# Refining a Nanobody Against Ribonuclease P Protein Component 2

The target is Ribonuclease P protein component 2 from an Archaeoglobi archaeon.

Target sequence: MKDERFRYLAIRIHSQEEIGEEEFARELWSSAYSLFGDLGVSRINLKLIRYSYPFAVVRCSHTSVEMLRSSLACMKEVNGKELCVQVLGISGTIKTAIEKFIQKRLSELGKAENHMSS

Starting nanobody: EVQLVESGGGLVQPGGSLRLSCAASGRRYKVVASAWFRQAPGQEREFVAGILLPDGIPLYADSVRGRFTNSRDNSKNTLYLQMNSLRAEDTAVYYCAAWYANKYGGRPYGFGKFYWGQGTLVTVSS

Computed backbone of the complex, before any changes:
């Protein structure tokens, strides 16, 4: 096995409807193929690591981060449901993607609630 | 309206343990994440632990990792926080929070809202 290095993109999906894991994955691969063809998609080495709507962690080869970002940015609709994908951060490990970006986002959302009763 | 009710707080010696519970009731929105926050006097409210749903991915602040364990009973819609090896700096009011997606109207779609309990006091003192 070559020295393959991966990157993990922590993302948040914005939609008025819940997007299922299987339909999201299918559309992500479709977007990647549409942009980059069979050869390009092979180079991305794309994998959906975690899916917990509205959050997900998506893997790519370390040299293909821009291709994955483009594939995500081009996703506008899945099965008639509009969506917008926001990349929260990029890391070399799944743990950091979850803890640094998804956890941080949840913490920020909780802190922004200034209406706590005493 | 969603209500969260914490229980299990109290006075404990350093090194001791406590288990907090948070029961949710009221209007049924789909829960996206459940979390515990805490606030000590004169301090900013801080994240302690959480669970991303439905997959149950656990989250922990660095200050509690390895000492606290969160979990959720999906059938009872109840969040738990097991706190071990308690320290004086863990003294705070602990708040249960749930982030609900707005599935059925009434609130802005796509962002949900945090709902908060009233808090339960944990005091760690000799």
């Amino acid at each position: 096995m070559k020295d393959e290095r991966f990157r993990y993109l922590a993302i948040r999906i914005h939609s008025q409807e819940e997007i299922g894991e299987e339909e999201f994955a299918r559309e992500l691969w479709s977007s990647a193929y549409s942009l980059f063809g069979d050869l390009g998609v092979s180079r991305i080495n794309l994998k959906l690591i975690r899916y917990s709507y509205p959050f997900a962690v998506v893997r790519c080869s370390h040299t293909s981060v821009e291709m994955l970002r483009s594939s995500l940015a081009c996703m506008k609709e899945v099965n008639g449901k509009e969506l917008c994908v926001q990349v929260l951060g990029i890391s070399g490990t799944i743990k950091t993607a979850i803890e640094k970006f998804i956890q941080k986002r949840l913490s920020e959302l909780g802190k922004a609630e200034n209406h706590m009763s005493s | 309206e969603v209500q969260l009710v914490e229980s299990g707080g109290g006075l404990v010696q350093p090194g001791g343990s406590l288990r907090l519970s948070c029961a949710a009731s009221g209007r049924r929105y789909k829960v996206v994440a459940s979390a515990w926050f805490r606030q000590a006097p004169g301090q900013e409210r801080e994240f302690v632990a959480g669970i991303l749903l439905p997959d149950g991915i656990p989250l922990y602040a660095d200050s509690v990792r390895g000492r606290f364990t969160n979990s959720r009973d999906n059938s009872k819609n109840t969040l738990y926080l097991q706190m071990n090896s308690l320290r004086a700096e863990d003294t705070a009011v602990y708040y249960c929070a749930a982030w609900y997606a707005n599935k059925y109207g009434g609130r802005p779609y796509g962002f949900g809202k945090f709902y908060w309990g009233q808090g339960t006091l944990v005091t760690v003192s000799s």

Every structure and binding effect described here was computed, not measured; however plausible, each is only a prediction. Residues are numbered sequentially along each chain.

## The Centre of CDR3

The first variant carried one substitution, Trp99 to Glu, in the nanobody's third binding loop (CDR3). In the starting design, which is the first incumbent, Trp99 lay against the target's Arg12, Phe55, Leu106 and Leu109. The result was a predicted loss, so the incumbent stayed. The model no longer settled on a dependable arrangement, leaving no new contacts to read. A likely reason is that a charged side chain is poorly suited to a largely nonpolar patch, even with Arg12 nearby.

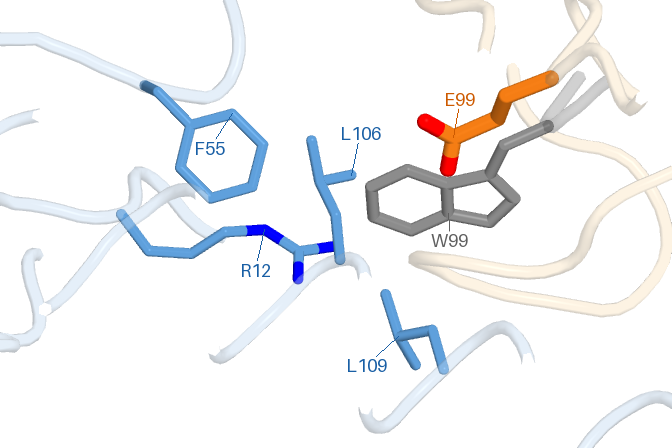
Close-up of Trp99 to Glu, with the old side chain in gray, the new one in orange and the target's Arg12, Phe55, Leu106 and Leu109 in blue. The close-ups each come from a single predicted structure, whose polar contacts are dashed; a bond that most other predictions lack is treated as absent in the text.

## CDR2 Along the Target's Helix

The next variant paired Leu59 to Tyr, in CDR2, with Phe111 to Ser, in CDR3. Leu59 packed against the target's Gln103, while Phe111 only grazed Arg12 and His14. Together the substitutions brought a predicted loss, and the placement of the nanobody became uncertain. Serine gives up a large nonpolar surface, which may have contributed, but the pair cannot be separated.

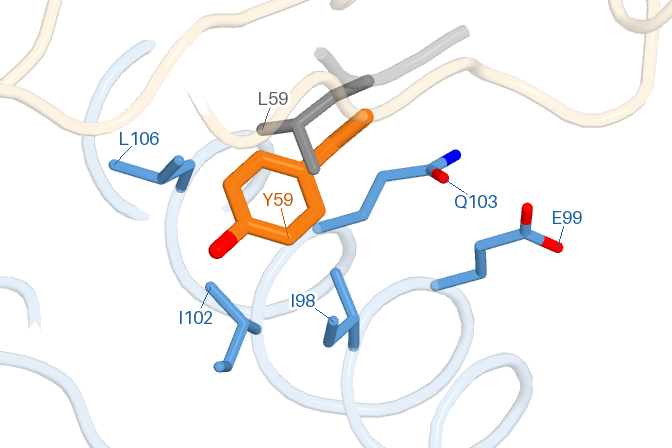
Close-up of Leu59 to Tyr beside the target's Ile98, Glu99, Ile102, Gln103 and Leu106.

Leu59 to Tyr was tried again on the same incumbent, this time with Leu53 to Ile. Leu53 sits in CDR2 and made a hydrogen bond through its backbone to the target's Ser52; Leu59 had its contact with Gln103. This pair was also a predicted loss, without a trustworthy pose. Tyrosine is bulkier than leucine and may have fitted poorly at position 59, though the partner substitution leaves that open.

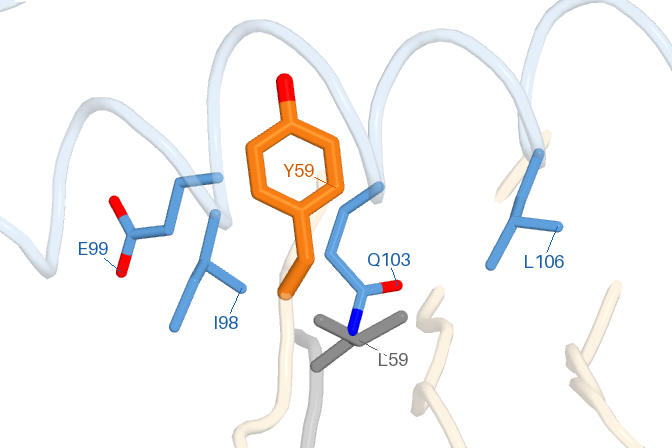
Close-up of Leu59 to Tyr, with the target's Ile98, Glu99, Gln103 and Leu106.

Another variant combined Ile57 to Val in CDR2 with Phe114 to His in CDR3. Ile57 packed on the target's Arg50 and Ile98; Phe114 covered Leu106, Leu109, Gly110 and Glu113. A predicted loss followed, and the modelled interface was no longer reliable. Valine is slightly smaller than isoleucine, and histidine is more polar than phenylalanine, so either change could have weakened nonpolar contact. Their shares are unknown.

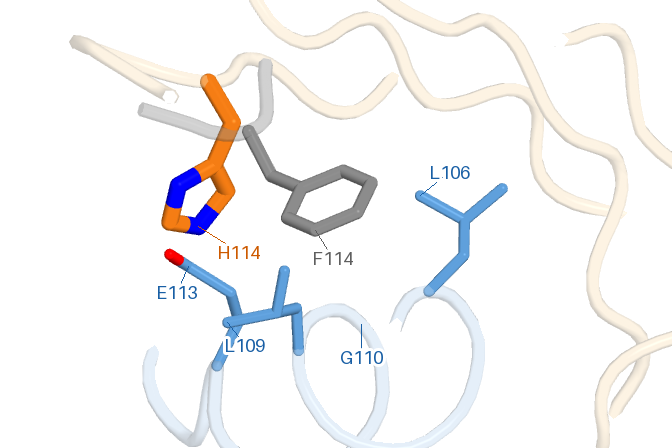
Close-up of Phe114 to His, laid onto the earlier design's pose, with the target's Leu106, Leu109, Gly110 and Glu113.

Leu52 to Met was tested alone. This CDR2 leucine touched the target's Phe55, Ile102 and Leu106. The substitution gave a predicted loss, again with no clear binding arrangement. Both side chains are nonpolar and similar in size, so the old contacts do not really explain the result. Methionine's longer, more flexible chain may simply fit less well.

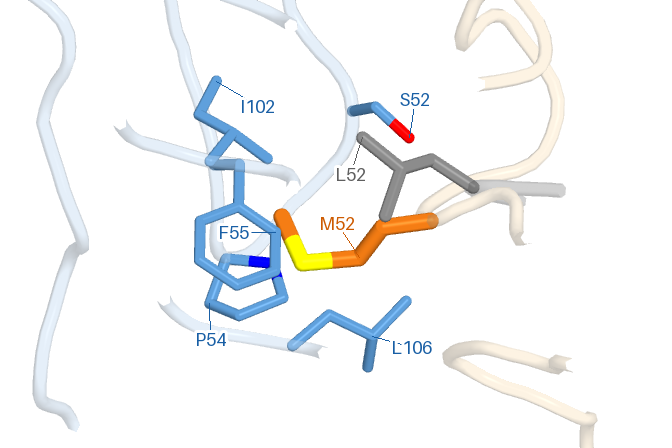
Close-up of Leu52 to Met, laid onto the earlier design's pose, with the target's Ser52, Pro54, Phe55, Ile102 and Leu106.

## CDR3 and the Loops Beside It

Trp99 to Glu then returned alongside Gly110 to Glu, also in CDR3. Trp99 still made its broad contact with Arg12, Phe55, Leu106 and Leu109, whereas Gly110 only brushed the target's Ser15. The variant was a predicted loss, and its pose could not be trusted. Since Trp99 to Glu had already fared badly alone, the second acidic residue evidently did not rescue it; its own effect remains unknown.

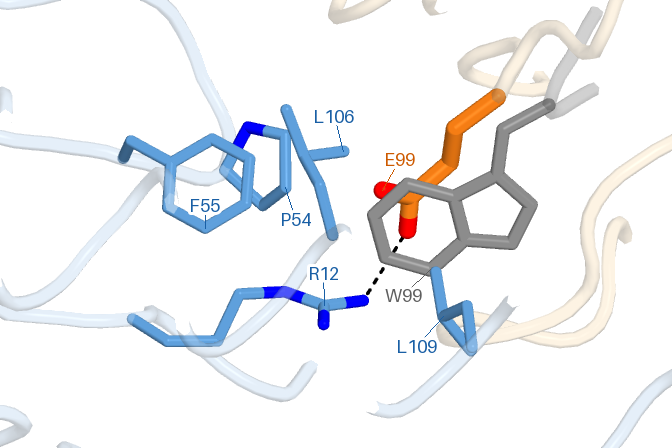
Close-up of Trp99 to Glu, with the target's Arg12, Pro54, Phe55, Leu106 and Leu109.

Two peripheral residues changed together next: Pro54 to Ile in CDR2 and Tyr109 to Phe in CDR3. Pro54 lightly touched the target's Ser52, and Tyr109 did the same with Ser15 and Gln16. The outcome was a predicted loss, with the nanobody's position left unresolved. Losing tyrosine's hydroxyl near polar residues may matter, but such slight contacts explain little, and the pair was not separated.

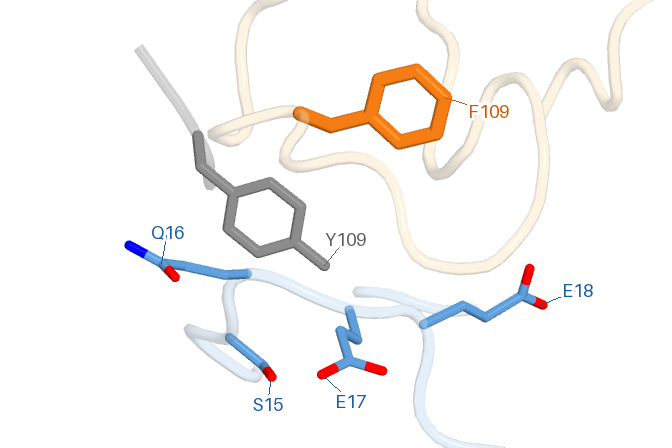
Close-up of Tyr109 to Phe, near the target's Ser15, Gln16, Glu17 and Glu18.

The following variant joined Val32 to Thr, in CDR1, with Leu59 to Val. Val32 packed on the target's Pro54, and Leu59 on Gln103. For this pair, too, the calculation returned a predicted loss and no firm placement. Threonine is more polar than valine, and valine is smaller than leucine, so contact may have been lost at either site.

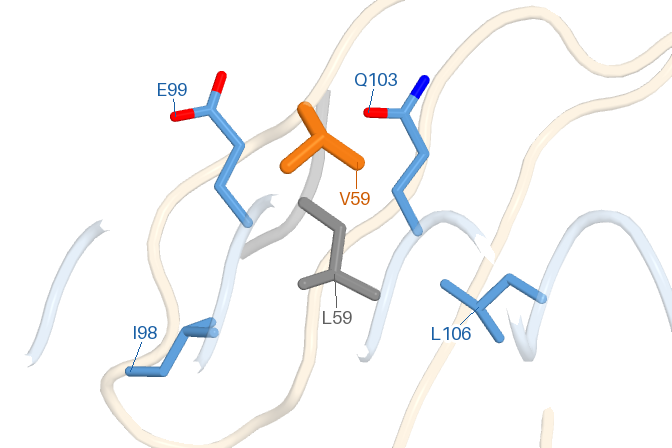
Close-up of Leu59 to Val, with the target's Ile98, Glu99, Gln103 and Leu106.

Phe111 to Leu was a single substitution in CDR3, where the phenylalanine just skimmed the target's Arg12 and His14. Essentially no change was predicted, and the incumbent was kept. Leu111 now packed on the target's Pro54 and Phe55, but Trp99 gave up its contact with Arg12. The new nonpolar contact may have been offset by that loss.

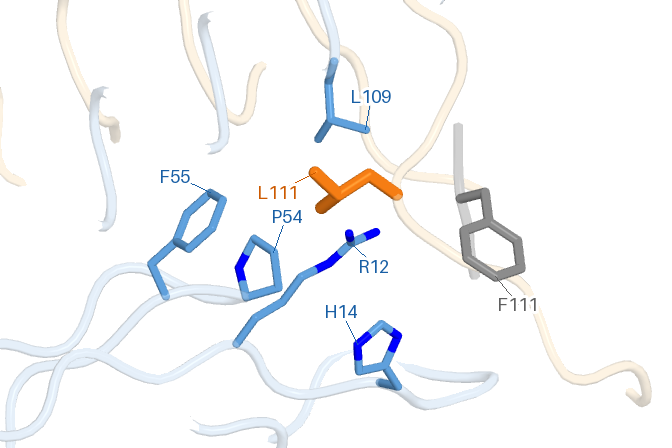
Close-up of Phe111 to Leu, with the target's Arg12, His14, Pro54, Phe55 and Leu109.

At the same position, Phe111 to Trp was tested alone against the same incumbent, and so against the same light contacts with Arg12 and His14. This was a predicted loss, and the model gave no settled interface. Leucine had been tolerated here, so a nonpolar side chain is acceptable in itself; tryptophan's greater bulk is the likelier difficulty.

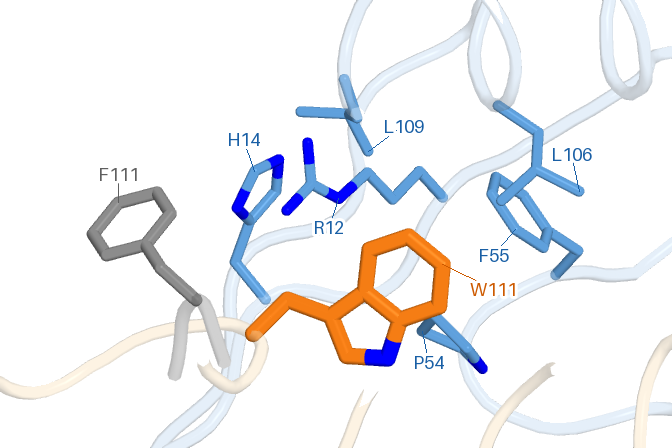
Close-up of Phe111 to Trp, with the target's Arg12, His14, Pro54, Phe55, Leu106 and Leu109.

Next came Leu59 to Ser with Trp99 to Met. The old residues were the leucine against Gln103 and the tryptophan spanning Arg12, Phe55, Leu106 and Leu109. The pair produced a predicted loss, once more without a dependable pose. Methionine is nonpolar but lacks tryptophan's broad aromatic surface, while serine is small and polar. Either could have reduced contact.

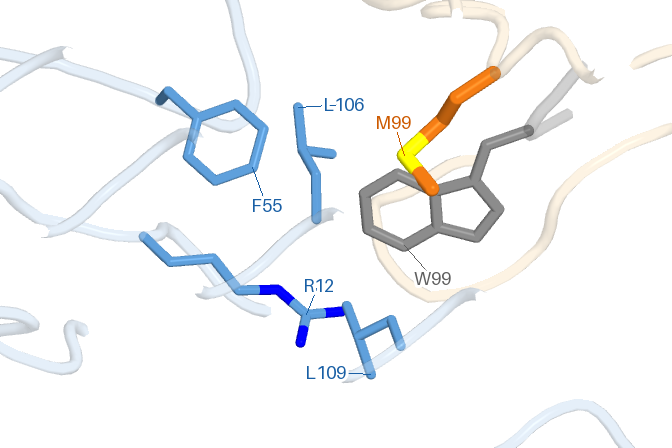
Close-up of Trp99 to Met, with the target's Arg12, Phe55, Leu106 and Leu109.

## CDR2 Over the Strand

Leu52 to Ala and Asp55 to Leu were introduced together in CDR2. Leu52 packed on the target's Phe55, Ile102 and Leu106; Asp55 only grazed Tyr51 and Ser52. The prediction was a loss, and the complex had no clear modelled arrangement. Alanine's much smaller side chain probably left the nonpolar contact at position 52 poorly filled, though the effect of Leu55 cannot be told apart.

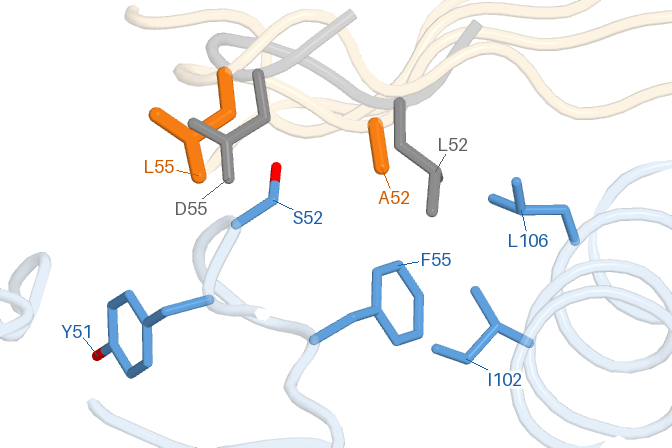
Close-up of Leu52 to Ala and Asp55 to Leu, with the target's Tyr51, Ser52, Phe55, Ile102 and Leu106.

Ile57 to Tyr was made alone. The isoleucine packed on the target's Arg50 and Ile98. Here the calculation showed a large predicted gain, and the variant became the new incumbent, carrying Tyr57 forward. Tyr57 kept both contacts, and the nanobody's Asp55 formed a salt bridge with Arg50. Yet Val32 lost its contact with Pro54, Ala33 with Leu106 and Leu52 with Phe55. Tyrosine's larger aromatic surface may help, but the contacts alone do not account for so large a gain.

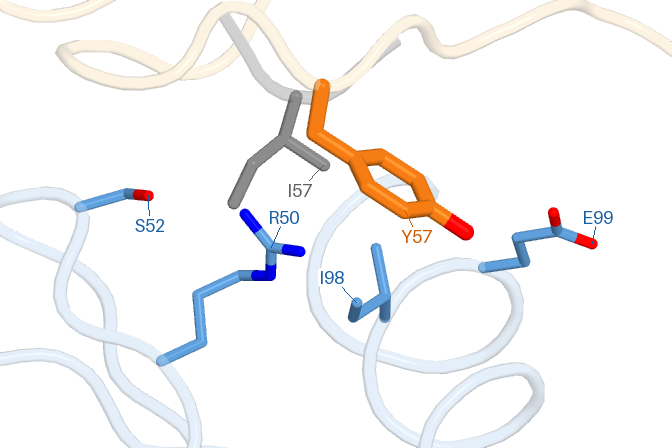
Close-up of Ile57 to Tyr, with the target's Arg50, Ser52, Ile98 and Glu99.

## The Flanks of CDR3

On the Tyr57 design, Ala101 to Thr was combined with Lys113 to Arg, both in CDR3. Ala101 had only slight contact with the target's Glu18; the nanobody's Lys113 packed on the target's Glu113. The pair left predicted binding about level, so neither substitution was kept. Thr101 packed on Glu18, Arg113 retained the Glu113 contact, and the backbone of Phe111 gained a hydrogen bond to Arg12. Lysine and arginine are both positively charged, which may be why little changed at position 113.

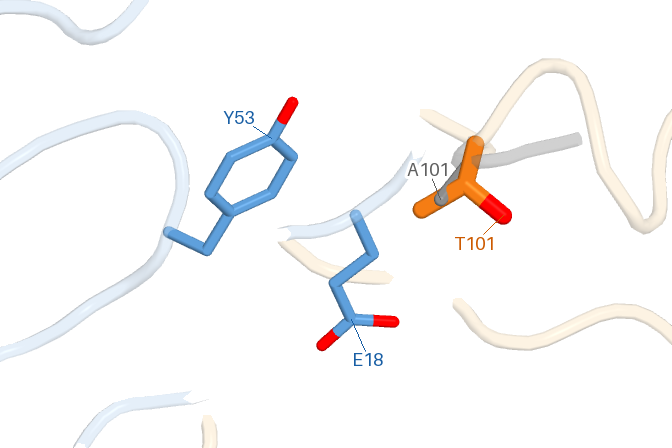
Close-up of Ala101 to Thr, with the target's Glu18 and Tyr53.

## CDR1 and CDR2 Side by Side

Ala33 to Val, in CDR1, was paired with Pro54 to Gly, in CDR2. In the incumbent, Ala33 had no steady contact with the target, and Pro54 merely brushed Tyr51. Together they gave a predicted gain, and both joined the incumbent. Val33 packed on the target's Leu106, plausibly because its side chain is larger than alanine's. Gly54 made a backbone hydrogen bond to Ser52, while Leu53 lost its own. Val32 regained Pro54, and Trp116 reached Glu113. The shares of the two substitutions are unresolved.

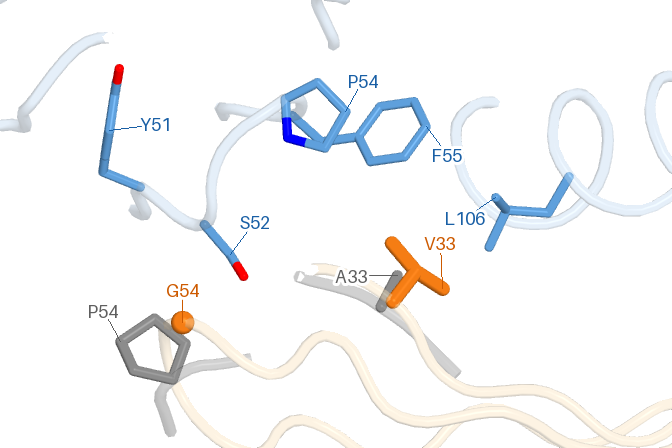
Close-up of Ala33 to Val and Pro54 to Gly, with the target's Tyr51, Ser52, Pro54, Phe55 and Leu106.

Leu53 to Val and Asp55 to Ile followed in CDR2. By this stage Leu53 barely met the target's Ser52, and Asp55 had only passing contact with Arg50, Tyr51 and Ser52. The variant showed a further predicted gain, and both substitutions were carried forward. Val53 touched Ser52 as lightly as before, but Ile55 packed on Arg50 and Ser52. Tyr57 also gained contact and a hydrogen bond with Glu99, while Phe114 lost Gly110. Isoleucine's larger nonpolar surface may explain the closer packing, although the gain belongs to the pair.

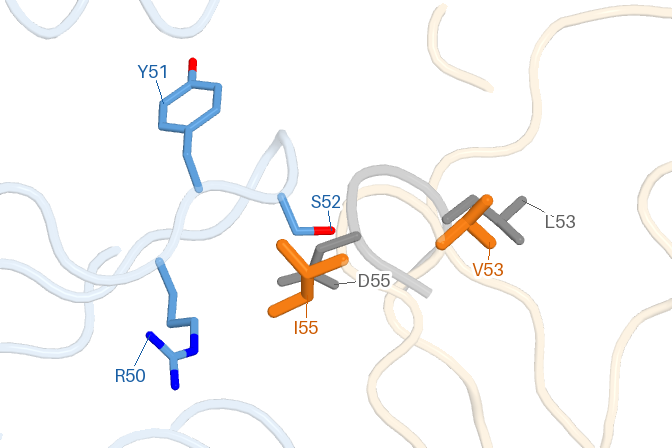
Close-up of Leu53 to Val and Asp55 to Ile, with the target's Arg50, Tyr51 and Ser52.

Val32 to Asn was then tested alone in CDR1, where the valine packed on the target's Tyr53 and Pro54. Predicted binding was practically unchanged, and Val32 was retained. The asparagine side chain made a hydrogen bond to the backbone of Tyr53, and Ala101 also came into contact with Tyr53. Trp99, however, lost Arg12, Phe55 and Leu106. The new polar contact may have been balanced by those losses.

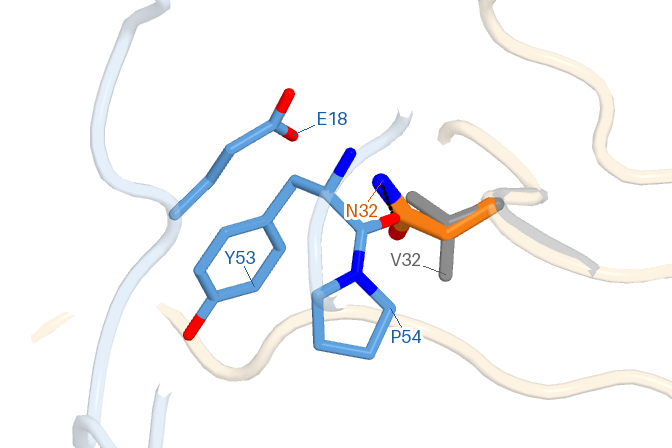
Close-up of Val32 to Asn, with the target's Glu18, Tyr53 and Pro54.

## The Complete Interface

The best design overall was therefore the incumbent before that last test. It carries Ala33 to Val, Leu53 to Val, Pro54 to Gly, Asp55 to Ile and Ile57 to Tyr, and together they amount to a large predicted gain over the start.

Final nanobody: EVQLVESGGGLVQPGGSLRLSCAASGRRYKVVVSAWFRQAPGQEREFVAGILVGIGYPLYADSVRGRFTNSRDNSKNTLYLQMNSLRAEDTAVYYCAAWYANKYGGRPYGFGKFYWGQGTLVTVSS

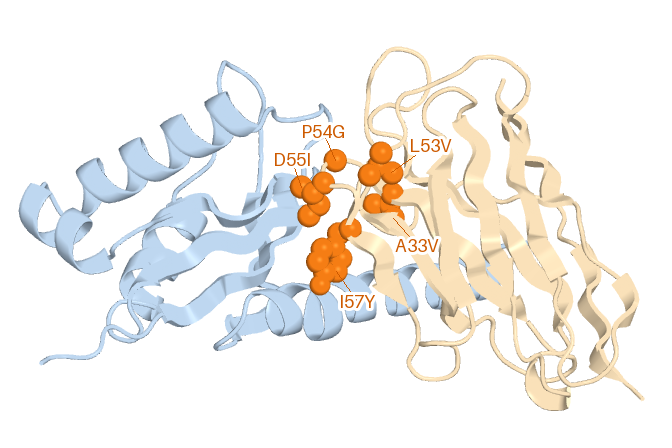
The whole final complex, with the target in pale blue, the nanobody in pale orange and the side chains that differ from the start shown as orange spheres.

## What This Target Wants From a Binder

The predictions favor a broad nonpolar core against the target's Phe55, Leu106 and Leu109. Trp99 is its centre: glutamate failed there alone, and methionine failed alongside another change. Leu52 also looks worth keeping, since even methionine was unfavorable. Phe114 covers Leu106 and Leu109, but its replacement by histidine was tested only in a pair.

Position 57 gives the clearest positive lesson. Tyrosine suits the site beside Ile98 and Glu99, and its large predicted gain came from a single substitution. Around it, Val33, Val53, Gly54 and Ile55 are favored as pairs, not as individually proven choices. Leu59 deserves caution: tyrosine, valine and serine all appeared in losing variants, but never alone.

At the edges, modest side chains seem sufficient. Position 111 accepted leucine but not tryptophan, and position 32 accepted asparagine without benefit. In the final model, Lys30 pairs with the target's acidic Glu18, Arg45 makes a hydrogen bond to Asn114, and Trp116 makes one to Glu113; these three were never varied, so their importance is untested. Overall, the predictions favor keeping charge out of the nonpolar core, avoiding excess bulk at position 111, and placing polar groups where the target offers polar or charged partners.